The target is a STAS/SEC14 domain-containing protein from Cytophagales.

Target sequence: MIVFENSFIFLDYDEEQSLVMFVYKPETTAHMTDEQFQENMRQYADIVEQNKPTRLIVDNRELRYTIIPEMQDWVSQEIAPRTTALKKLAFIVSKDLFAQVSMEQMMEEKAVSEVYNVRYFDSFDEAKIWVFAKD

Starting nanobody (VHH), numbered sequentially along the chain: QVQLQESGGGLVQAGGSLRLSCAASGSINSNYVVGWYRQAPGKQRELVAVISGGRSGYADSVKGRFTISRDNAKNTVYLQMDSLRPEDTAVYYCNALLVTPIGVRYWGQGTQVTVSS

In silico complex, binder last:
């Protein structure tokens, strides 16, 4: 169920599946300001902190906003501490970015990948299969 | 922004030990997954050790010989490498990944480890 939506993103929460989806919308994110980025991250953190989902899928394929180092530091300090319930995080990324990371990810051994619980995909269907897979 | 610097590499005889350090210029808190990768000439880079929170994981080729650890006060992650073998020869890189919707990864520049027979 969509629990938050604006011009840039929607957040979908599925209680039965313990899943949040964070989806960037097409065509608008190039104009997103730092303040709007921060507000989107606060909305995400509110939902995760309140509902404590174990699974997150982030669809970054339409993200055109540049996350500068200052904003990266802000997320680390203000958002990440609020979202510690997450166990698995899947990113859906462009085919170009996926090509860059997929070989290393494919070669990872289970003992390391179970601790390194963030993975990249170029499709929603593959991301869903992975986040629901039992380790 | 986190910047990572590896140190502690060098030349060592087979059976010897080295301790690698990955010093961070920014805070690395429990929300980062930190890994040690290695890349030998002509080979694919591989993740050999990882630490996240209180959990650690190791590739089979290094399990029992390598130990990853973290000193939060020094903002540093270590890789203790014991019983070194010639096949451990590689450039070793540390990597930090922030576990958030932005998915930012930081890489060090690498440190050379050479194990002679």
């Amino acid at each position: 169920m969509i629990v938050f939506e604006n011009s840039f993103i929607f957040l979908d929460y599925d209680e039965e599946q313990s899943l949040v989806m964070f989806v960037y919308k097409p065509e608008t994110t190039a104009h997103m300001t730092d303040e709007q980025f921060q507000e989107n991250m606060r909305q995400y953190a509110d939902i995760v902190e309140q509902n404590k989902p174990t699974r997150l899928i982030v669809d970054n394929r339409e993200l055109r906003y540049t996350i500068i180092p200052e904003m990266q530091d802000w997320v680390s300090q203000e958002i990440a501490p609020r979202t510690t319930a997450l166990k698995k995080l899947a990113f859906i990324v462009s085919k170009d970015l996926f090509a860059q990371v997929s070989m290393e990810q494919m070669m990872e051994e289970k003992a390391v990948s179970e601790v390194y619980n963030v993975r990249y995909f170029d499709s929603f269907d593959e991301a869903k299969i992975w986040v629901f897979a039992k380790d | 922004q986190v910047q990572l610097q590896e140190s502690g590499g060098g030349l060592v005889q087979a059976g010897g030990s080295l301790r690698l350090s990955c010093a961070a210029s920014g805070s690395i808190n429990s929300n980062y997954v930190v890994g040690w990768y290695r890349q030998a000439p002509g080979k694919q880079r591989e993740l050999v050790a990882v630490i996240s929170g209180g959990r650690s994981g190791y590739a089979d080729s290094v399990k029992g010989r390598f130990t990853i650890s973290r000193d939060n006060a020094k903002n540093t992650v270590y890789l203790q490498m014991d019983s070194l073998r010639p096949e451990d020869t590689a450039v070793y890189y540390c990597n930090a990944l922030l576990v958030t919707p932005i998915g930012v990864r930081y890489w060090g520049q690498g440190t050379q480890v050479t194990v002679s027979s």

All structures and changes in binding described here are computed predictions, not laboratory measurements.

## Step 1: P101A

P101, in the binder's CDR3, nestles against target residues F22, M41, Y44 and V58. Would you expect P101A to help the binder engage the target?

No, it is predicted to hinder engagement severely, and the starting sequence remains the working design. The variant has no reliable bound pose. Alanine probably fills less of this hydrophobic pocket, and it lacks the ring with which proline restrains the loop.

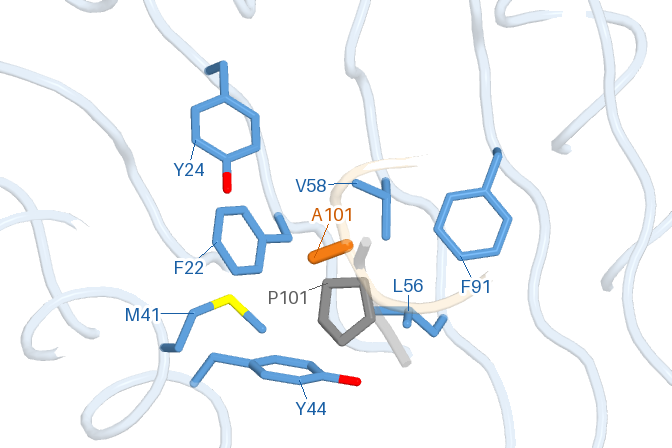
P101A is shown with the old side chain in gray, the new one in orange and target residues, including F22, M41, Y44 and V58, in blue. These views use one predicted model apiece and draw its polar contacts as dashes; the text goes by what most predictions agree on, which may be fewer bonds.

## Step 2: V33L

The binder's V33, in CDR1, rests against target Y116. Is the V33L variant predicted to bind less well than the working design?

Yes, less well, so valine stays. The modelled complex becomes uncertain. Leucine is also hydrophobic, but it branches farther from the backbone than valine, a shape that may fit poorly beside Y116.

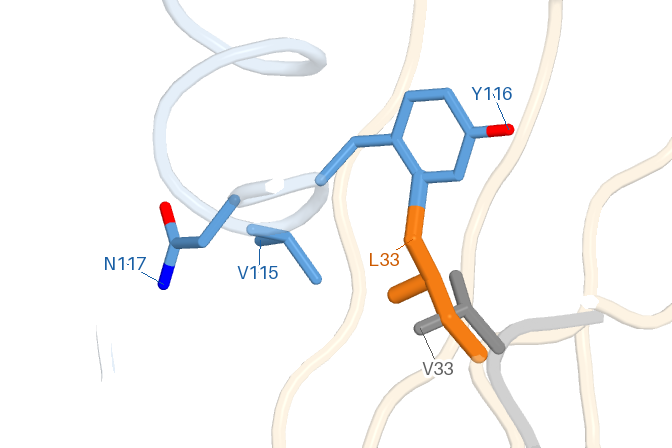
V33L is shown beside target V115, Y116 and N117.

## Step 3: Y106D

Y106, in the binder's CDR3, forms a hydrogen bond with target Q72. Does Y106D reduce the predicted affinity?

Yes, it reduces it sharply, and the change is discarded. No dependable pose emerges. Aspartate can accept hydrogen bonds, but it is probably too short to reach Q72 as tyrosine does, and it replaces an aromatic ring with a charge.

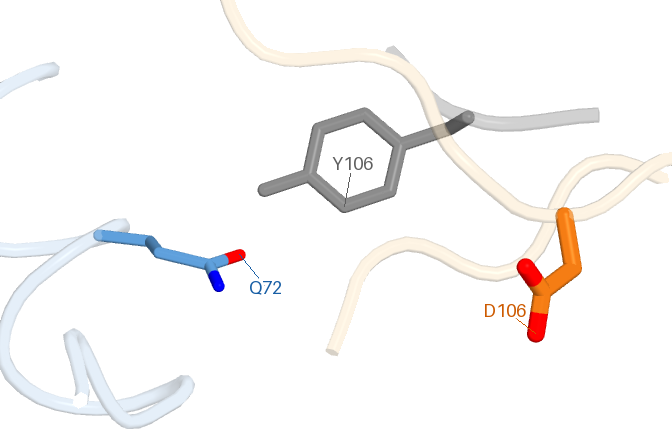
Y106D is shown near target Q72, with the variant laid onto the earlier design's pose.

## Step 4: P101S

P101S puts a small polar residue where the CDR3 proline meets target F22, M41, Y44 and V58. Would ordering this variant be expected to give you a better binder?

No, the prediction is a far worse binder, so proline stays. The variant cannot be placed with confidence. Serine probably shares alanine's shortcomings and adds a hydroxyl that is costly to bury among mostly nonpolar side chains.

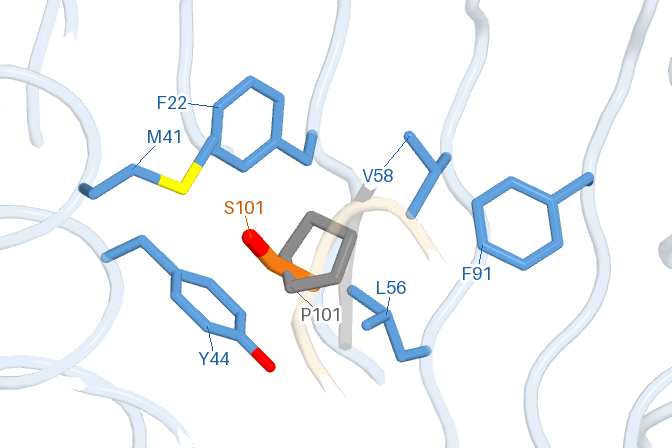
P101S is laid onto the earlier design's pose, among target F22, M41, Y44 and V58.

## Step 5: T100A

The binder's T100, in CDR3, lies against V75 and A80 on a helical stretch of the target. In the computational model, does T100A tighten or loosen the complex?

It loosens the modelled complex greatly, and threonine is retained. Without a trustworthy pose the cause is uncertain, but threonine's branched side chain may cover helix surface that alanine cannot reach.

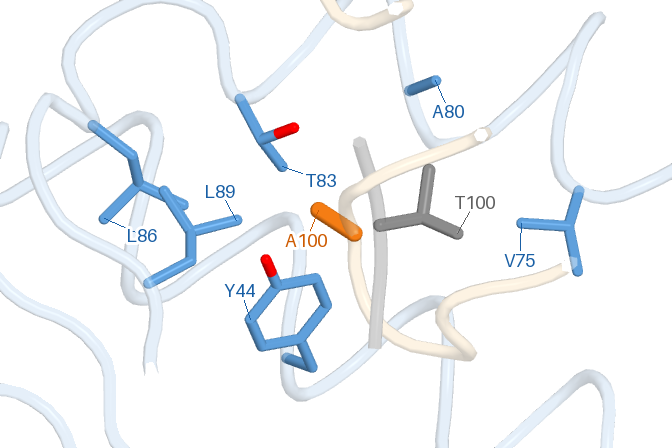
T100A is shown with target Y44, V75, A80 and L89.

## Step 6: L97F

L97, in the binder's CDR3, touches target Y116 and V118. Would you keep the L97F variant or drop it?

Keep it: predicted binding improves, and L97F enters the working design. F97 holds the contact with V118 and reaches target F91, while binder S52 gains a hydrogen bond to target N117. The larger aromatic side chain probably fits these hydrophobic strand residues more fully.

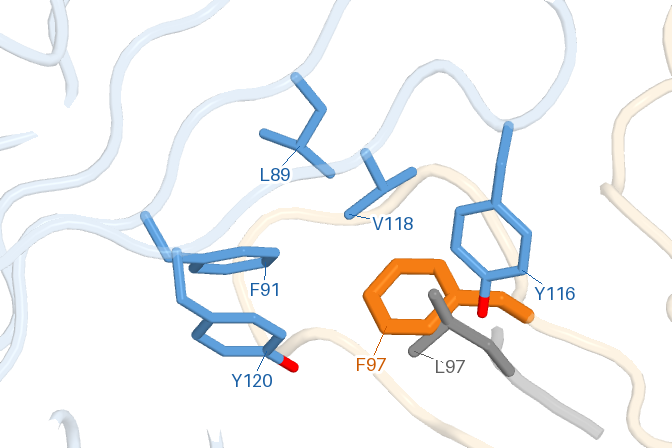
L97F is shown with target L89, F91, Y116 and V118.

## Step 7: F97K

The binder's F97 now lies against target F91 and V118. Would you expect F97K to help engagement?

No, it is expected to hinder it greatly, so phenylalanine stays. The prediction settles on no clear pose. Lysine has a long hydrocarbon stem, but its charged tip is probably unwelcome on a patch that accommodates leucine and phenylalanine.

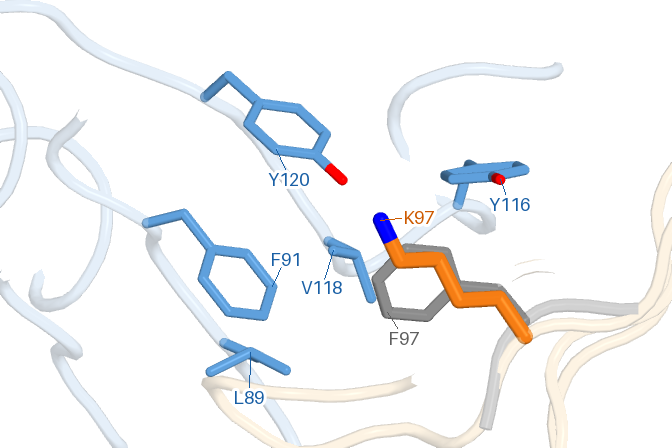
F97K is laid onto the earlier design's pose, near target L89, F91, Y116 and V118.

## Step 8: G57T

G57, in the binder's CDR2, only grazes target A111, V112 and V115. Is the G57T variant predicted to bind less well than the working design?

Yes, far less well, and glycine is kept. The variant's placement is unreliable. Threonine may crowd the target helix, or CDR2 may need a backbone conformation that glycine adopts more easily. A light contact need not mean spare room.

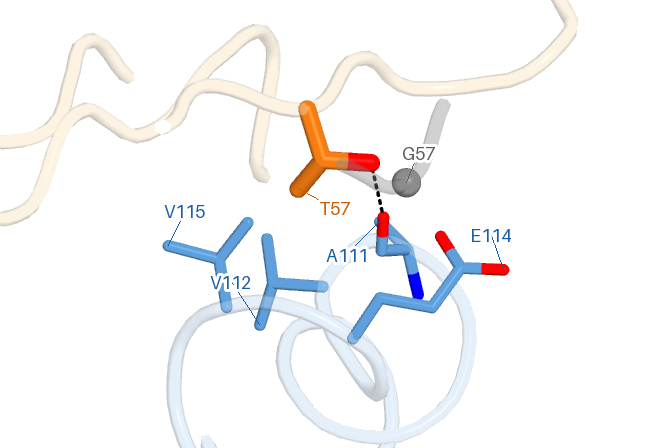
G57T is shown beside target A111, V112, E114 and V115.

## Step 9: R105A

The binder's R105, in CDR3, makes only glancing contact with target E104, Y116 and Y120. Does R105A reduce the computed affinity?

Yes, it reduces it steeply, so arginine stays. No convincing pose is found, and the sparse contacts do not explain so large a loss. Arginine may offer longer-range attraction to E104 or support the binder's own loop.

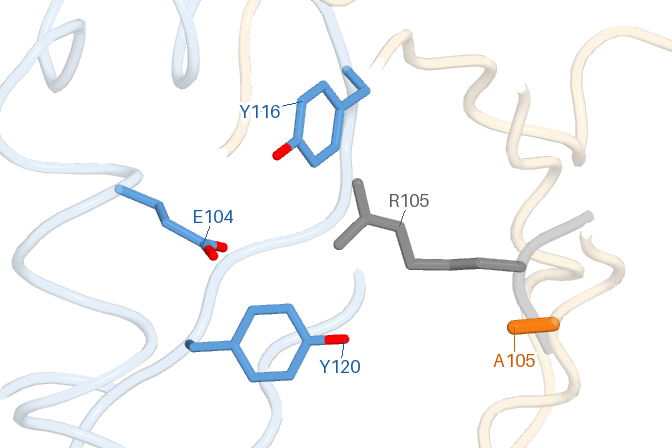
R105A is shown with target E104, Y116 and Y120.

## Step 10: V104A

V104, in the binder's CDR3, leans on target Q72. Would ordering V104A be expected to give you a better binder than the working design?

No, a much worse one is predicted, and the change is dropped. The bound arrangement becomes doubtful. Binder I102 and Y106 also meet Q72, so trimming valine may leave a gap in the cluster around that residue.

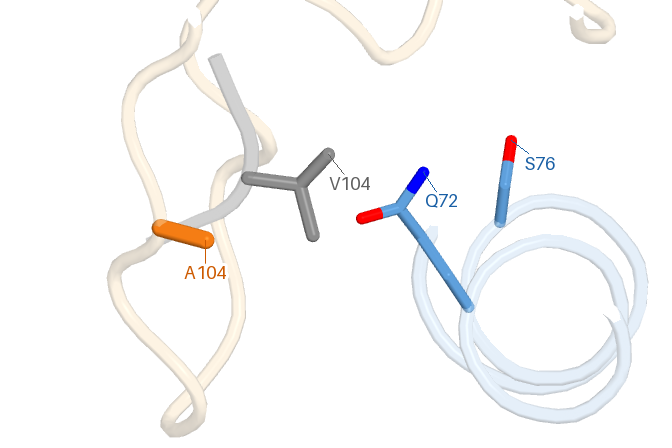
V104A is shown beside target Q72 and S76.

## Step 11: P101W

In the working design, P101 of CDR3 contacts target F22, M41 and Y44. Does P101W tighten or loosen the modelled complex?

It loosens it drastically in the model, so proline remains. There is no credible pose to inspect, but tryptophan is probably too bulky for the pocket. Together with alanine and serine, it suggests that this site depends on proline's particular size and backbone restraint.

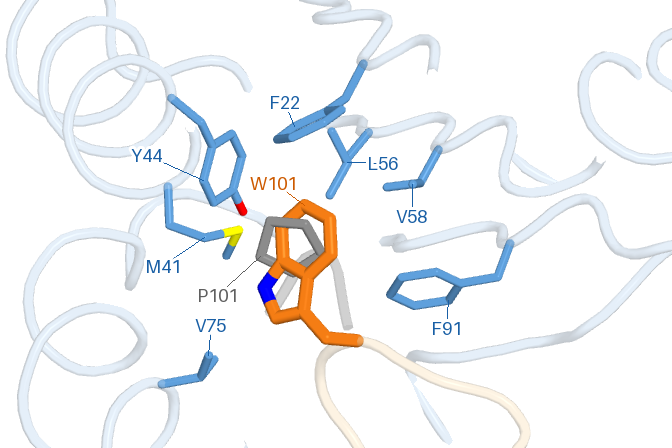
P101W is shown among target F22, M41, Y44 and V58.

## Step 12: I102F

The binder's I102, in CDR3, is surrounded by target F37, M41, I67, Q72 and V75. Would you keep the I102F variant or drop it?

Drop it: predicted binding suffers badly. The variant has no well-defined position on the target. Isoleucine probably fills this mostly hydrophobic recess already, leaving little room for a rigid ring.

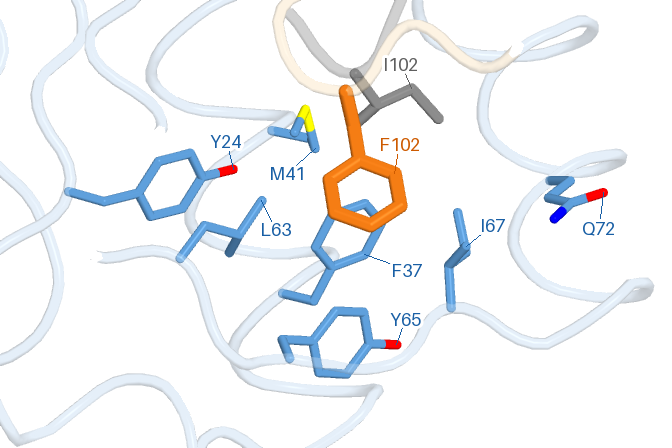
I102F is shown among target F37, M41, I67 and Q72.

## Step 13: V33I

V33I lengthens the CDR1 side chain that rests on target Y116 by one carbon. Would you expect it to help the binder engage the target?

Yes, it is predicted to help greatly, and the working design becomes L97F+V33I. I33 still touches Y116. Elsewhere, binder Y37 gains contact with target E104, binder Q1 returns to target P69, and binder N31 shifts from target T84 back to A80. The hydrogen bond from binder S52 to target N117 is lost.

Unlike leucine, isoleucine keeps valine's branch next to the backbone. Adding bulk while preserving that shape may seat the whole binder better.

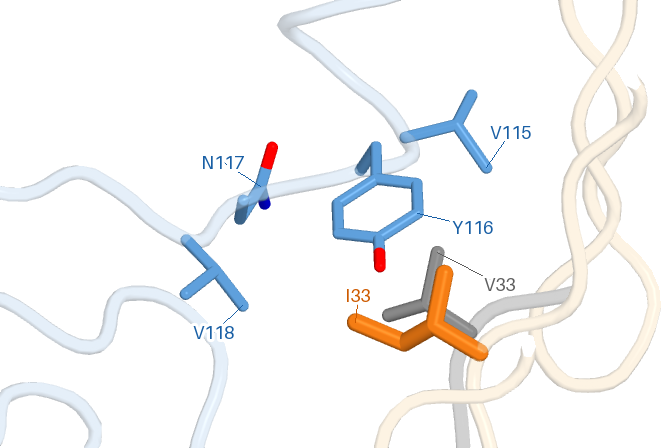
V33I is shown with target V115, Y116, N117 and V118.

## Step 14: G103S

G103, in the binder's CDR3, makes a backbone hydrogen bond to target Y120. Is the G103S variant predicted to bind less well than the working design?

Yes, much less well, so glycine stays. S103 has no consistent contact with the target. Binder Q44, N95 and F97 also lose their packing against target E104, Y116 and L89, respectively. A side chain here probably distorts the turn, with effects that spread across the interface.

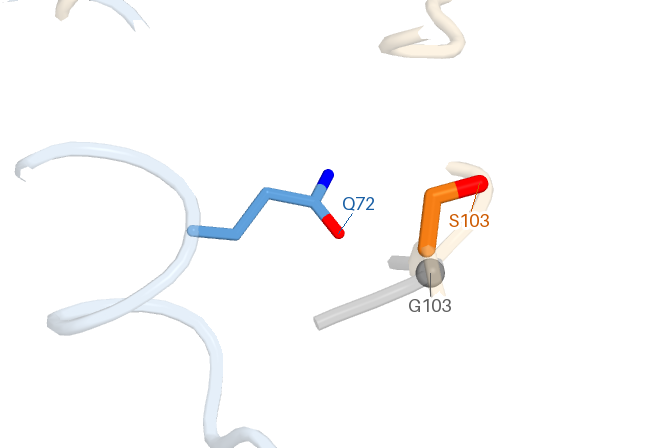
G103S is shown near target Q72, with the old binder laid onto the new pose.

## Step 15: R105I

R105I puts a branched hydrophobic residue in place of the CDR3 arginine that brushes target E104, Y116 and Y120. Does it reduce the predicted affinity?

Yes, by a wide margin, and arginine is retained. The pose is too uncertain to reveal why. Since neither alanine nor isoleucine substitutes, arginine's charge or reach may be what matters.

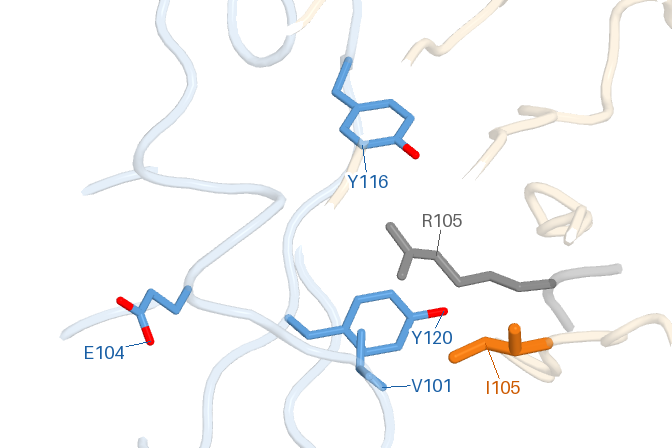
R105I is shown with target V101, E104, Y116 and Y120.

## Step 16: A59K

The binder's A59, in CDR2, lightly touches target E109 and V112. Would ordering A59K be expected to give you a better binder?

No, the prediction is a roughly equivalent binder, and the working design is unchanged. K59 lies against E109 and forms a salt bridge with it. The cost of shedding water and immobilizing lysine may cancel that attraction.

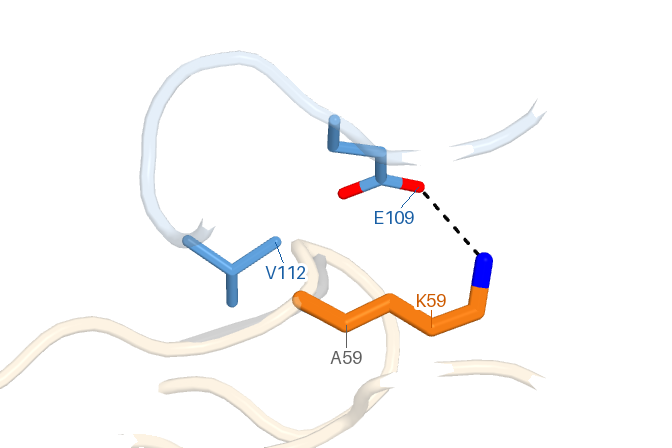
A59K is shown beside target E109 and V112.

## Step 17: A59S

A59S adds a hydroxyl to the same CDR2 alanine, at the fringe of target E109 and V112. In the computational model, does it tighten or loosen the complex?

It loosens the modelled complex, so alanine stays. S59 skims the same residues, and the contacts do not explain the loss. Because lysine is tolerated, polarity alone is an unlikely cause.

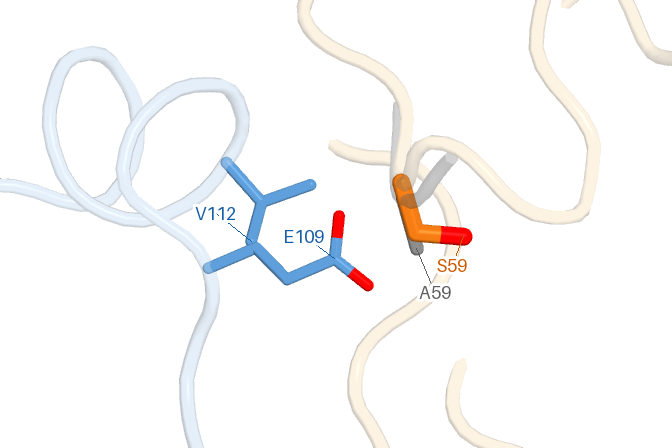
A59S is shown beside target E109 and V112.

## What the predictions favor

The best design overall is L97F+V33I, which has a confidently modelled interface and is predicted to bind far better than the starting nanobody.

Final sequence: QVQLQESGGGLVQAGGSLRLSCAASGSINSNYIVGWYRQAPGKQRELVAVISGGRSGYADSVKGRFTISRDNAKNTVYLQMDSLRPEDTAVYYCNAFLVTPIGVRYWGQGTQVTVSS

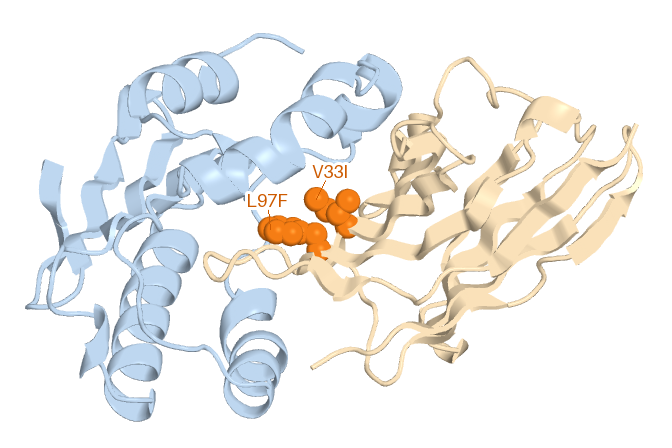
The whole final complex is shown with the target in pale blue, the binder in pale orange and the changed side chains, I33 and F97, as orange spheres.

The predictions favor a CDR3 closely fitted to the target's hydrophobic surface. They call for proline at binder position 101 against target F22, M41, Y44 and V58, isoleucine at 102 among target F37, I67 and V75, and an aromatic ring at 97 against target L89, F91, Y116 and V118. Around these, binder T100 covers target V75 and A80, binder G103 bonds through its backbone to target Y120, and binder V104 and Y106 hold target Q72.

Outside CDR3, isoleucine is the favored residue at binder position 33, where it joins binder Y37, L47, V50 and N95 around target Y116. Binder R45 also forms a salt bridge with target E104, though these supporting residues are untested.

The predictions disfavor shrinking T100 or V104, replacing P101, putting a ring at 102, placing lysine at 97 or aspartate at 106, and using leucine at 33. They also favor keeping G57, G103 and R105, despite their modest contacts. At binder position 59, serine lowers predicted binding and an added salt bridge brings no clear gain. The computed gains come from slightly larger hydrophobic side chains of suitable shape at existing contacts.